# Nanobody mutations against a PIN-domain protein from Balneolaceae

The target is a predicted nucleic acid-binding protein from Balneolaceae that contains a PIN domain.

Target sequence, possibly one domain of the protein: MAPKLLLDVNVCLDVLLDRKPFVSHSGKIFELGEEGKVALFISGLSFDTLFYVMRPQMGAKKSTDLLKLMLKHIAVAPVNQSVVSKALNANWKDLEDALQYYAALEQGCDFLISRNHTDFKTRELDKIKVLPPIQFLEESFNQK

Starting nanobody, with both chains numbered sequentially: EVQLVESGGGLVQAGGSLRLSCVASGITISDNYMAWYRQPPGNERDWVATIYKDTTYYADSVKGRFTVSRDNAKNTLYLQMNSLEPEDTATYYCWDDRHLIWGQGTLVTVSS

Computed backbone of the complex, before any changes:
């Protein structure tokens, strides 16, 4: 069964905006999803942030078109009542990070992929492994 | 309150220099992926320069003329702009990728 990865919004932005130096590793993760070697997810809430960052740079039409392309290979982890309630009760400093984490947990993800992995609370890391793209790729290659 | 505030913009003659500052409050910017963008009048916001930890990256149009740097003690990002040309006229924005926020912008006008 392919591992399930929730992508932090910045990992998606690396690819969507071709952001150096990160795009090489974040892009490889997108490739693994296209190849069916991992199952990729993004939280539904992240679309607001994606559009907020993308629209000033390329306009609404291009932003929407790219997000539609992304959805051909990346599934949405819902941000439902259960996710929001858990995130609010967790008392994280950054609610958006908490929402991403609990969306990953509700979706049954094995990993949360983030370049800011140290911002996630350690106590919650027991349930989902949080690591940057390069470290995930190293572990994937070692398992092969 | 979490915010980024840019300053240092103004009117400058072509060939001149300016230094922009982006002061962060409510957050720490050490080691963050941070960037400068600029929005020329009537156009989209273009990437200018990025700093991540100690590494910097530049758009081709500004390489060799602009330098991005960070002072962790002052919680401030800088953009040193030398050899300015009229095409550099834009509102300049600071971006913090960890916290996903834009500053409000500072206007730079380069006159011929």
């Amino acid at each position: 069964m392919a591992p399930k990865l929730l992508l932090d919004v910045n990992v998606c932005l690396d690819v969507l905006l071709d952001r150096k130096p990160f795009v090489s590793h974040s892009g490889k993760i997108f490739e693994l999803g296209e190849e069916g070697k991992v199952a990729l997810f993004i939280s539904g809430l992240s679309f607001d942030t994606l559009f907020y960052v993308m629209r000033p740079q390329m306009g609404a039409k291009k932003s929407t078109d790219l997000l539609k392309l992304m959805l051909k290979h990346i599934a949405v982890a819902p941000v439902n009542q259960s996710v929001v309630s858990k995130a609010l009760n967790a008392n994280w400093k950054d609610l958006e990070d908490a929402l991403q984490y609990y969306a990953a947990l509700e979706q049954g993800c094995d990993f949360l992929i983030s370049r800011n992995h140290t911002d996630f609370k350690t106590r919650e890391l027991d349930k989902i492994k949080v690591l940057p793209p390069i470290q995930f790729l190293e572990e994937s290659f070692n398992q092969k | 309150e979490v915010q980024l505030v840019e300053s240092g913009g103004g009117l400058v003659q072509a060939g001149g220099s300016l230094r922009l500052s982006c002061v962060a409050s409510g957050i720490t910017i050490s080691d963050n992926y941070m960037a400068w963008y600029r929005q020329p009048p009537g156009n989209e916001r273009d990437w200018v320069a990025t700093i991540y930890k100690d590494t910097t990256y530049y758009a081709d149009s500004v390489k060799g003329r602009f330098t991005v740097s960070r002072d962790n003690a002052k919680n401030t990002l800088y953009l040193q702009m030398n050899s300015l040309e009229p095409e550099d006229t834009a509102t300049y924005y600071c971006w913090d990728d960890r916290h996903l926020i834009w500053g409000q912008g500072t206007l730079v006008t380069v006159s011929s």

All structures and binding effects described here are computed, and none has been tested experimentally.

## Trial 1: lysine in place of Tyr57

The starting nanobody is the initial parent, the best design so far against which a mutation is judged. Its Tyr57, in CDR2, rests on the target's loop residue Pro21. Lysine here is expected to reduce affinity sharply, and no reliable binding pose emerges. Aromatic rings stack well on proline, and a flexible, charged chain is probably a poor substitute.

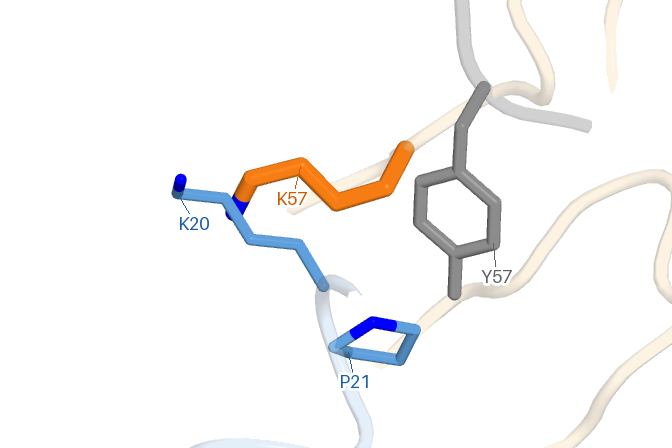
Lysine in place of binder Tyr57, with target Lys20 and Pro21; close-ups show the old side chain in gray, the new one in orange and target residues in blue. The close-ups each come from a single predicted structure, whose polar contacts are dashed; the text goes by what most predictions agree on, which may be fewer bonds.

## Trial 2: tyrosine in place of Arg98

Arg98 in CDR3 lies against target Asn116 and Asp119, hydrogen bonding to the first and forming a salt bridge with the second. With tyrosine, the modelled interface deteriorates severely. The nanobody cannot be placed with confidence, so the cause is uncertain, but a rigid ring may fit badly where a flexible chain lay.

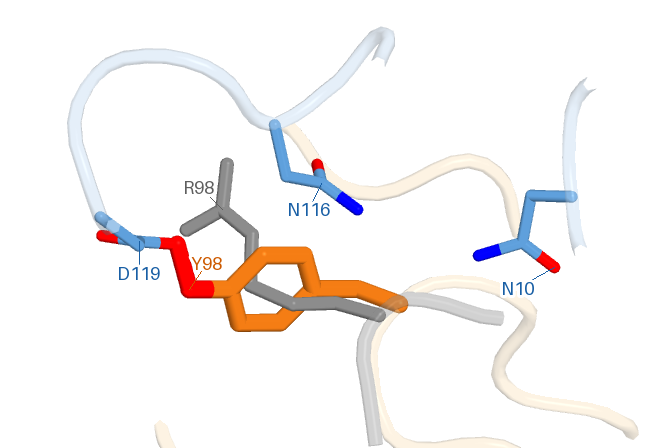
Tyrosine in place of binder Arg98, with target Asn10, Asn116 and Asp119.

## Trial 3: tryptophan in place of Tyr57

This mutation enlarges the binder ring that touches target Pro21. It is predicted to be damaging, though less so than lysine, and again leaves the binding pose uncertain. Aromatic character may count for something here, but the size or hydroxyl group of tyrosine appears to matter too.

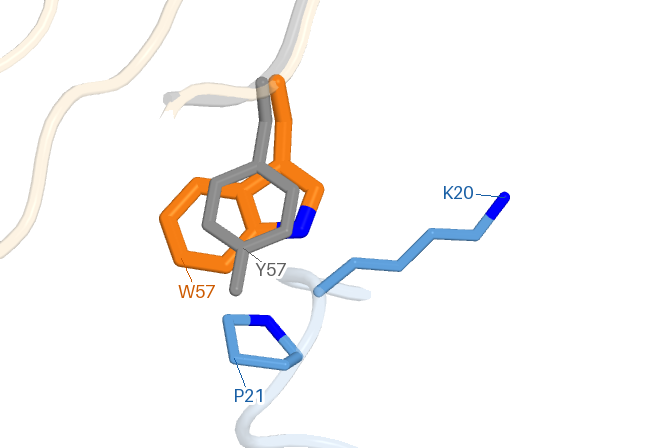
Tryptophan in place of binder Tyr57, with target Lys20 and Pro21.

## Trial 4: lysine in place of Tyr52

The binder's Tyr52, in CDR2, packs against the helical target residue Phe22. A large loss of affinity is expected with lysine, for which no dependable complex is obtained. The likely cost is the exchange of a ring-to-ring contact for a charge beside a nonpolar surface.

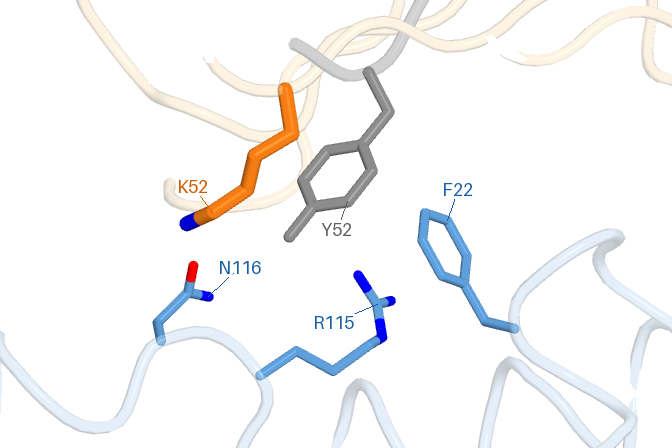
Lysine in place of binder Tyr52, with target Phe22, Arg115 and Asn116.

## Trial 5: asparagine in place of Asp97

Asp97 in CDR3 forms salt bridges with target Arg19 and Arg115, and its backbone hydrogen bonds to target Asn10. Asparagine is predicted to be highly damaging, with no well-defined pose. Because it keeps roughly the same shape, the result suggests that the two arginines need a negatively charged partner.

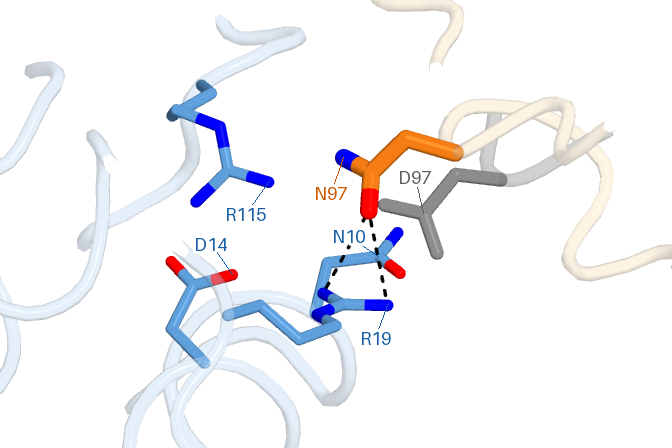
Asparagine in place of binder Asp97, with target Asn10, Asp14, Arg19 and Arg115.

## Trial 6: tryptophan in place of Tyr33

Tyr33 in CDR1 contacts target Phe22. Tryptophan is expected to enhance affinity, and this design becomes the parent.

Trp33 keeps the Phe22 contact, extends to target Arg19 and hydrogen bonds to the backbone of target Lys20. Nearby, binder Tyr52 now reaches target Pro21 and binder Tyr57 reaches target Lys20. The broad indole and its NH donor probably seat the nanobody more closely on this loop, outweighing a new approach of binder Asp97 to the similarly charged target Asp14.

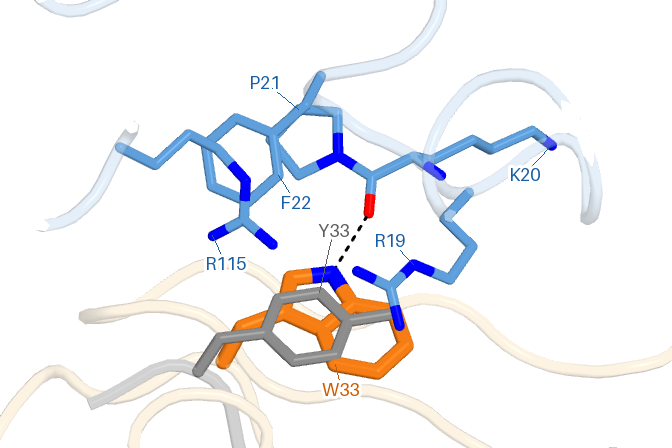
Tryptophan in place of binder Tyr33, with target Arg19, Lys20, Pro21, Phe22 and Arg115.

## Trial 7: serine in place of Arg98

In the Trp33 parent, binder Arg98 packs against target Asn116 and pairs with target Asp119. Serine is expected to reduce affinity greatly, and the model settles on no trustworthy arrangement. Both the charge and most of the side chain are removed, so this trial cannot separate their contributions.

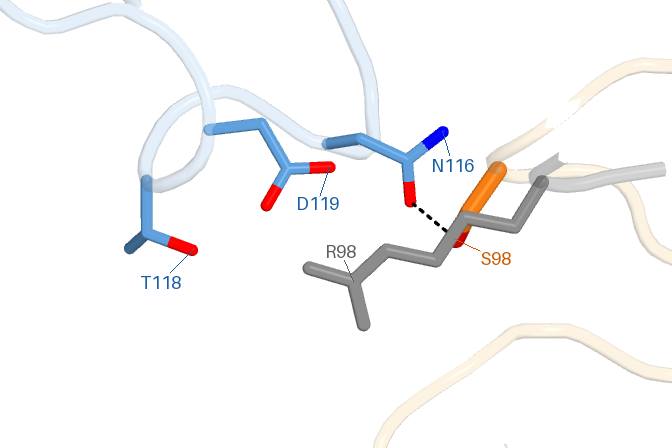
Serine in place of binder Arg98, with target Asn116, Thr118 and Asp119.

## Trial 8: aspartate in place of Tyr52

Binder Tyr52 now covers both Pro21 and Phe22 of the target. The modelled interface deteriorates with aspartate. Asp52 still touches Phe22 but no longer reaches Pro21, and binder Trp95 loses a contact with the target's own Tyr52. A short, charged side chain seems unable to cover this nonpolar patch, and the distant loss hints at a shift of the whole nanobody.

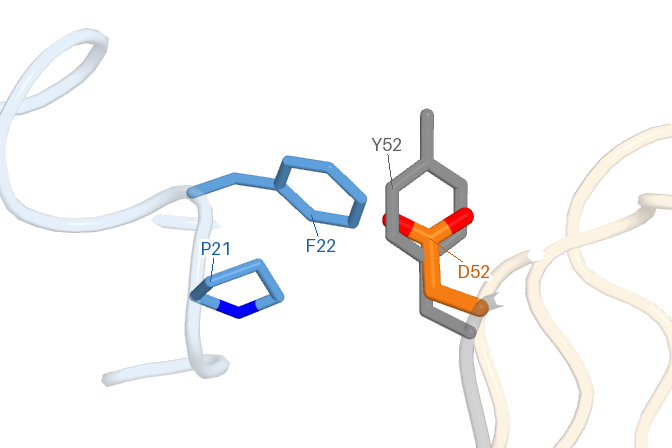
Aspartate in place of binder Tyr52, with target Pro21 and Phe22.

## Trial 9: threonine in place of Tyr52

Here a small, neutral residue replaces the binder ring lying across target Pro21 and Phe22. The mutation is predicted to be very damaging and yields no credible pose. Together with lysine and aspartate, it points to a need for a broad ring, although the contacts do not explain why aspartate fares less badly.

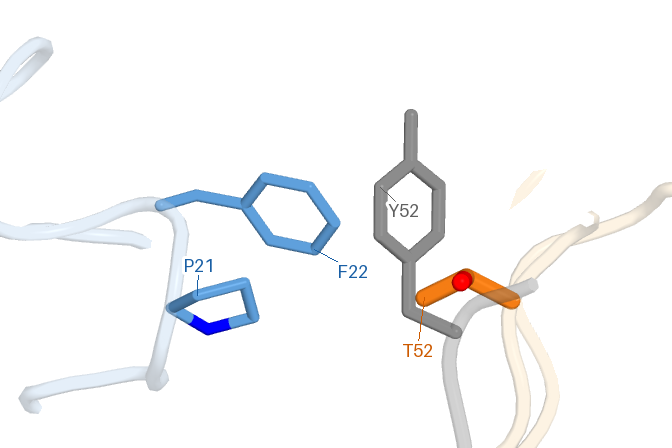
Threonine in place of binder Tyr52, with target Pro21 and Phe22.

## Trial 10: phenylalanine in place of Leu100

Leu100 in CDR3 sits against Val9 and Thr49, both in target helices. Predicted affinity falls steeply with phenylalanine, and the placement of the nanobody becomes unreliable. Since both side chains are hydrophobic, the ring is probably too large or too rigid for the space.

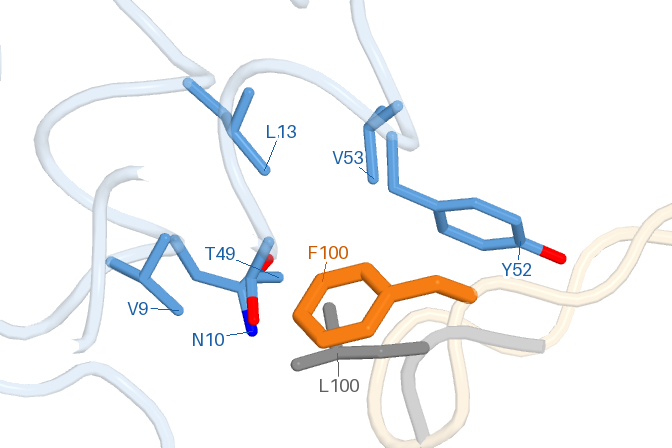
Phenylalanine in place of binder Leu100, with target Val9, Asn10, Leu13, Thr49, Tyr52 and Val53.

## Trial 11: isoleucine in place of Tyr57

Binder Tyr57 lies along target Lys20 and Pro21 in this parent. With isoleucine, the modelled interface deteriorates markedly and no convincing pose remains. Hydrophobicity alone appears insufficient, perhaps because a branched chain lacks the reach and flat face of tyrosine.

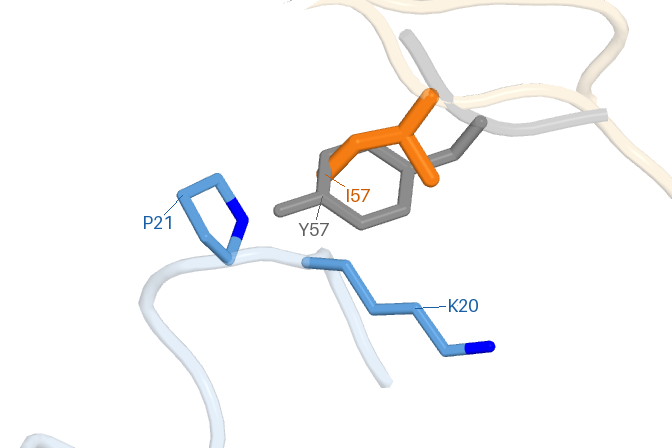
Isoleucine in place of binder Tyr57, with target Lys20 and Pro21.

## Trial 12: phenylalanine in place of Trp95

Trp95 in CDR3 contacts Tyr52 and Val53 on a target helix. Phenylalanine is predicted to be strongly advantageous, and it joins Trp33 in the new parent.

Phe95 touches only Val53, but the gains appear elsewhere. The binder's framework residue Trp102 adds a backbone hydrogen bond to target Tyr52 and packs against target Pro56 and Gln57, while binder Asp97 is no longer close to target Asp14. The smaller ring may let its neighbors settle against the helix, so a residue can make fewer contacts and still benefit the interface.

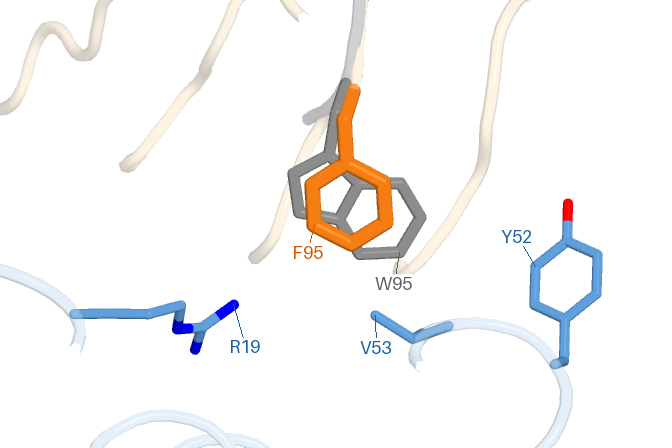
Phenylalanine in place of binder Trp95, with target Arg19, Tyr52 and Val53.

## Trial 13: lysine in place of Tyr57

The mutation of trial 1 is now made in the parent carrying Trp33 and Phe95, where binder Tyr57 still contacts target Lys20 and Pro21. Affinity is again expected to drop sharply. Lys57 makes no persistent contact with the target, and binder Trp33 loses its hydrogen bond to the Lys20 backbone. Tyr57 may therefore help hold this loop against Trp33, whereas lysine offers no ring and could be repelled by Lys20.

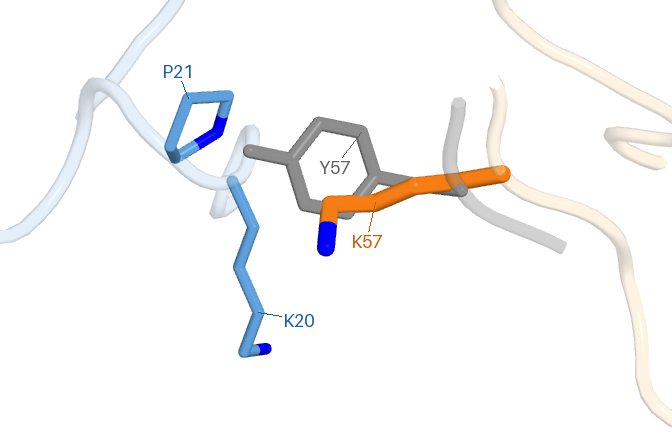
Lysine in place of binder Tyr57 in the newer parent, with target Lys20 and Pro21.

## Trial 14: isoleucine in place of Leu100

This mutation moves the branch point of the binder side chain that contacts target Val9 and Thr49. The modelled interface improves, and Ile100 is carried forward with Trp33 and Phe95. It keeps Thr49 and exchanges Val9 for target Tyr52. Given the result with phenylalanine, the site seems to favor a compact aliphatic residue, with isoleucine better shaped to follow the helix bearing Thr49 and Tyr52.

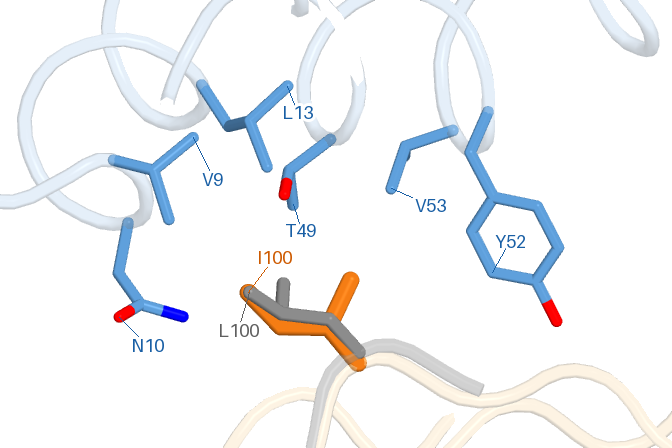
Isoleucine in place of binder Leu100, with target Val9, Asn10, Leu13, Thr49, Tyr52 and Val53.

## Trial 15: leucine in place of Arg98

Binder Arg98 retains its packing against target Asn116 and its salt bridge to target Asp119. Leucine is predicted to be tolerated, with no clear gain or loss, so the parent keeps arginine. Leu98 preserves the Asn116 contact without the salt bridge, and binder Asp97 again approaches target Asp14. The positive charge thus seems dispensable in this parent, provided the side chain can still pack against Asn116.

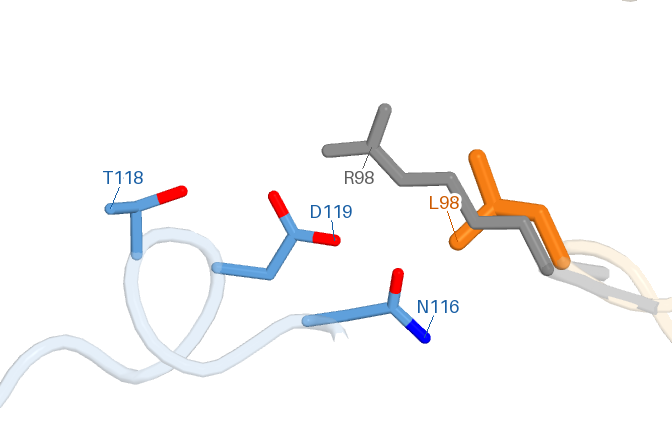
Leucine in place of binder Arg98, with target Asn116, Thr118 and Asp119.

## Trial 16: threonine in place of Arg98

A short, branched, polar residue replaces the binder arginine that meets target Asn116 and Asp119. Threonine is expected to reduce affinity severely, and no reliable complex results. Leucine is tolerated in the same parent, so lost charge alone is an unlikely explanation. Threonine and serine are probably too short to pack well against Asn116, and tyrosine too bulky or rigid.

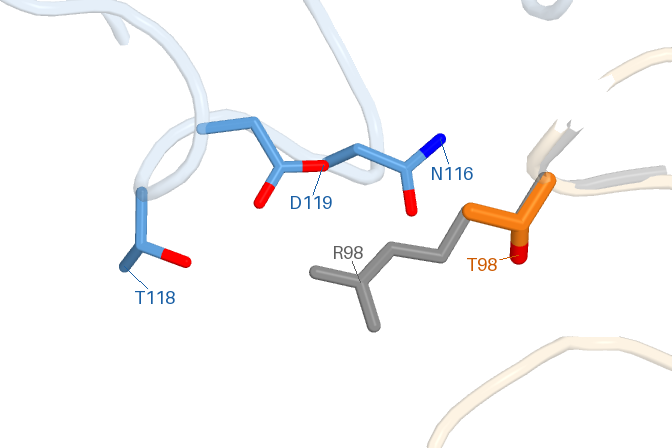
Threonine in place of binder Arg98, with target Asn116, Thr118 and Asp119.

## The resulting design

The best design is that of trial 14, with tryptophan in place of Tyr33, phenylalanine in place of Trp95 and isoleucine in place of Leu100. Its interface is modelled with confidence, and its predicted affinity is much higher than that of the starting nanobody.

Final sequence: EVQLVESGGGLVQAGGSLRLSCVASGITISDNWMAWYRQPPGNERDWVATIYKDTTYYADSVKGRFTVSRDNAKNTLYLQMNSLEPEDTATYYCFDDRHIIWGQGTLVTVSS

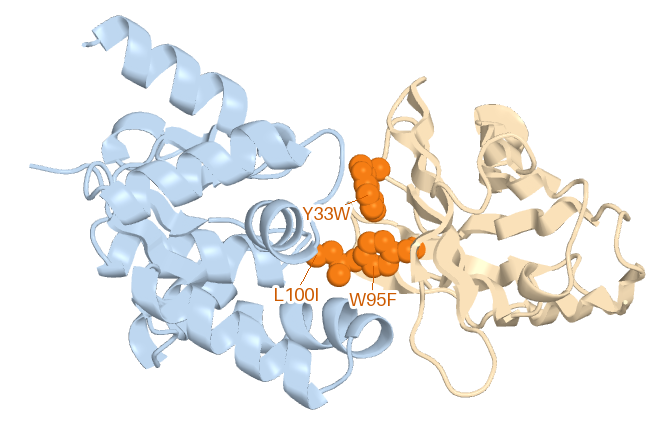
The whole final complex, with the target in pale blue, the binder in pale orange and the side chains that differ from the start as orange spheres.

## What the target wants from a binder

The predictions favor aromatic cover over the target segment from Arg19 to Phe22. Tryptophan at binder position 33 supplies both packing and a hydrogen bond to the target backbone. Tyrosine is preferred at binder positions 52 and 57, where every replacement tried is predicted to be damaging, including the larger tryptophan at 57.

In CDR3, the models favor aspartate at position 97, which pairs with target Arg19 and Arg115 and also contacts target Asn10. Position 98 suits a side chain with an aliphatic stretch long enough to pack against target Asn116, with arginine and leucine about equal.

Along the target helix carrying Thr49, Tyr52 and Val53, fit appears to matter more than size. Phenylalanine is favored at binder position 95 and isoleucine at 100, with binder Trp102 lying against target Tyr52, Pro56 and Gln57. Framework residues Tyr37, Glu44 and Arg45 add contacts across target Pro56 to Met58, although neither they nor Trp102 are varied here.

The predictions argue against giving up the rings at binder positions 52 and 57, neutralizing Asp97, placing a short polar residue or tyrosine at 98, and adding bulk at 95 or 100.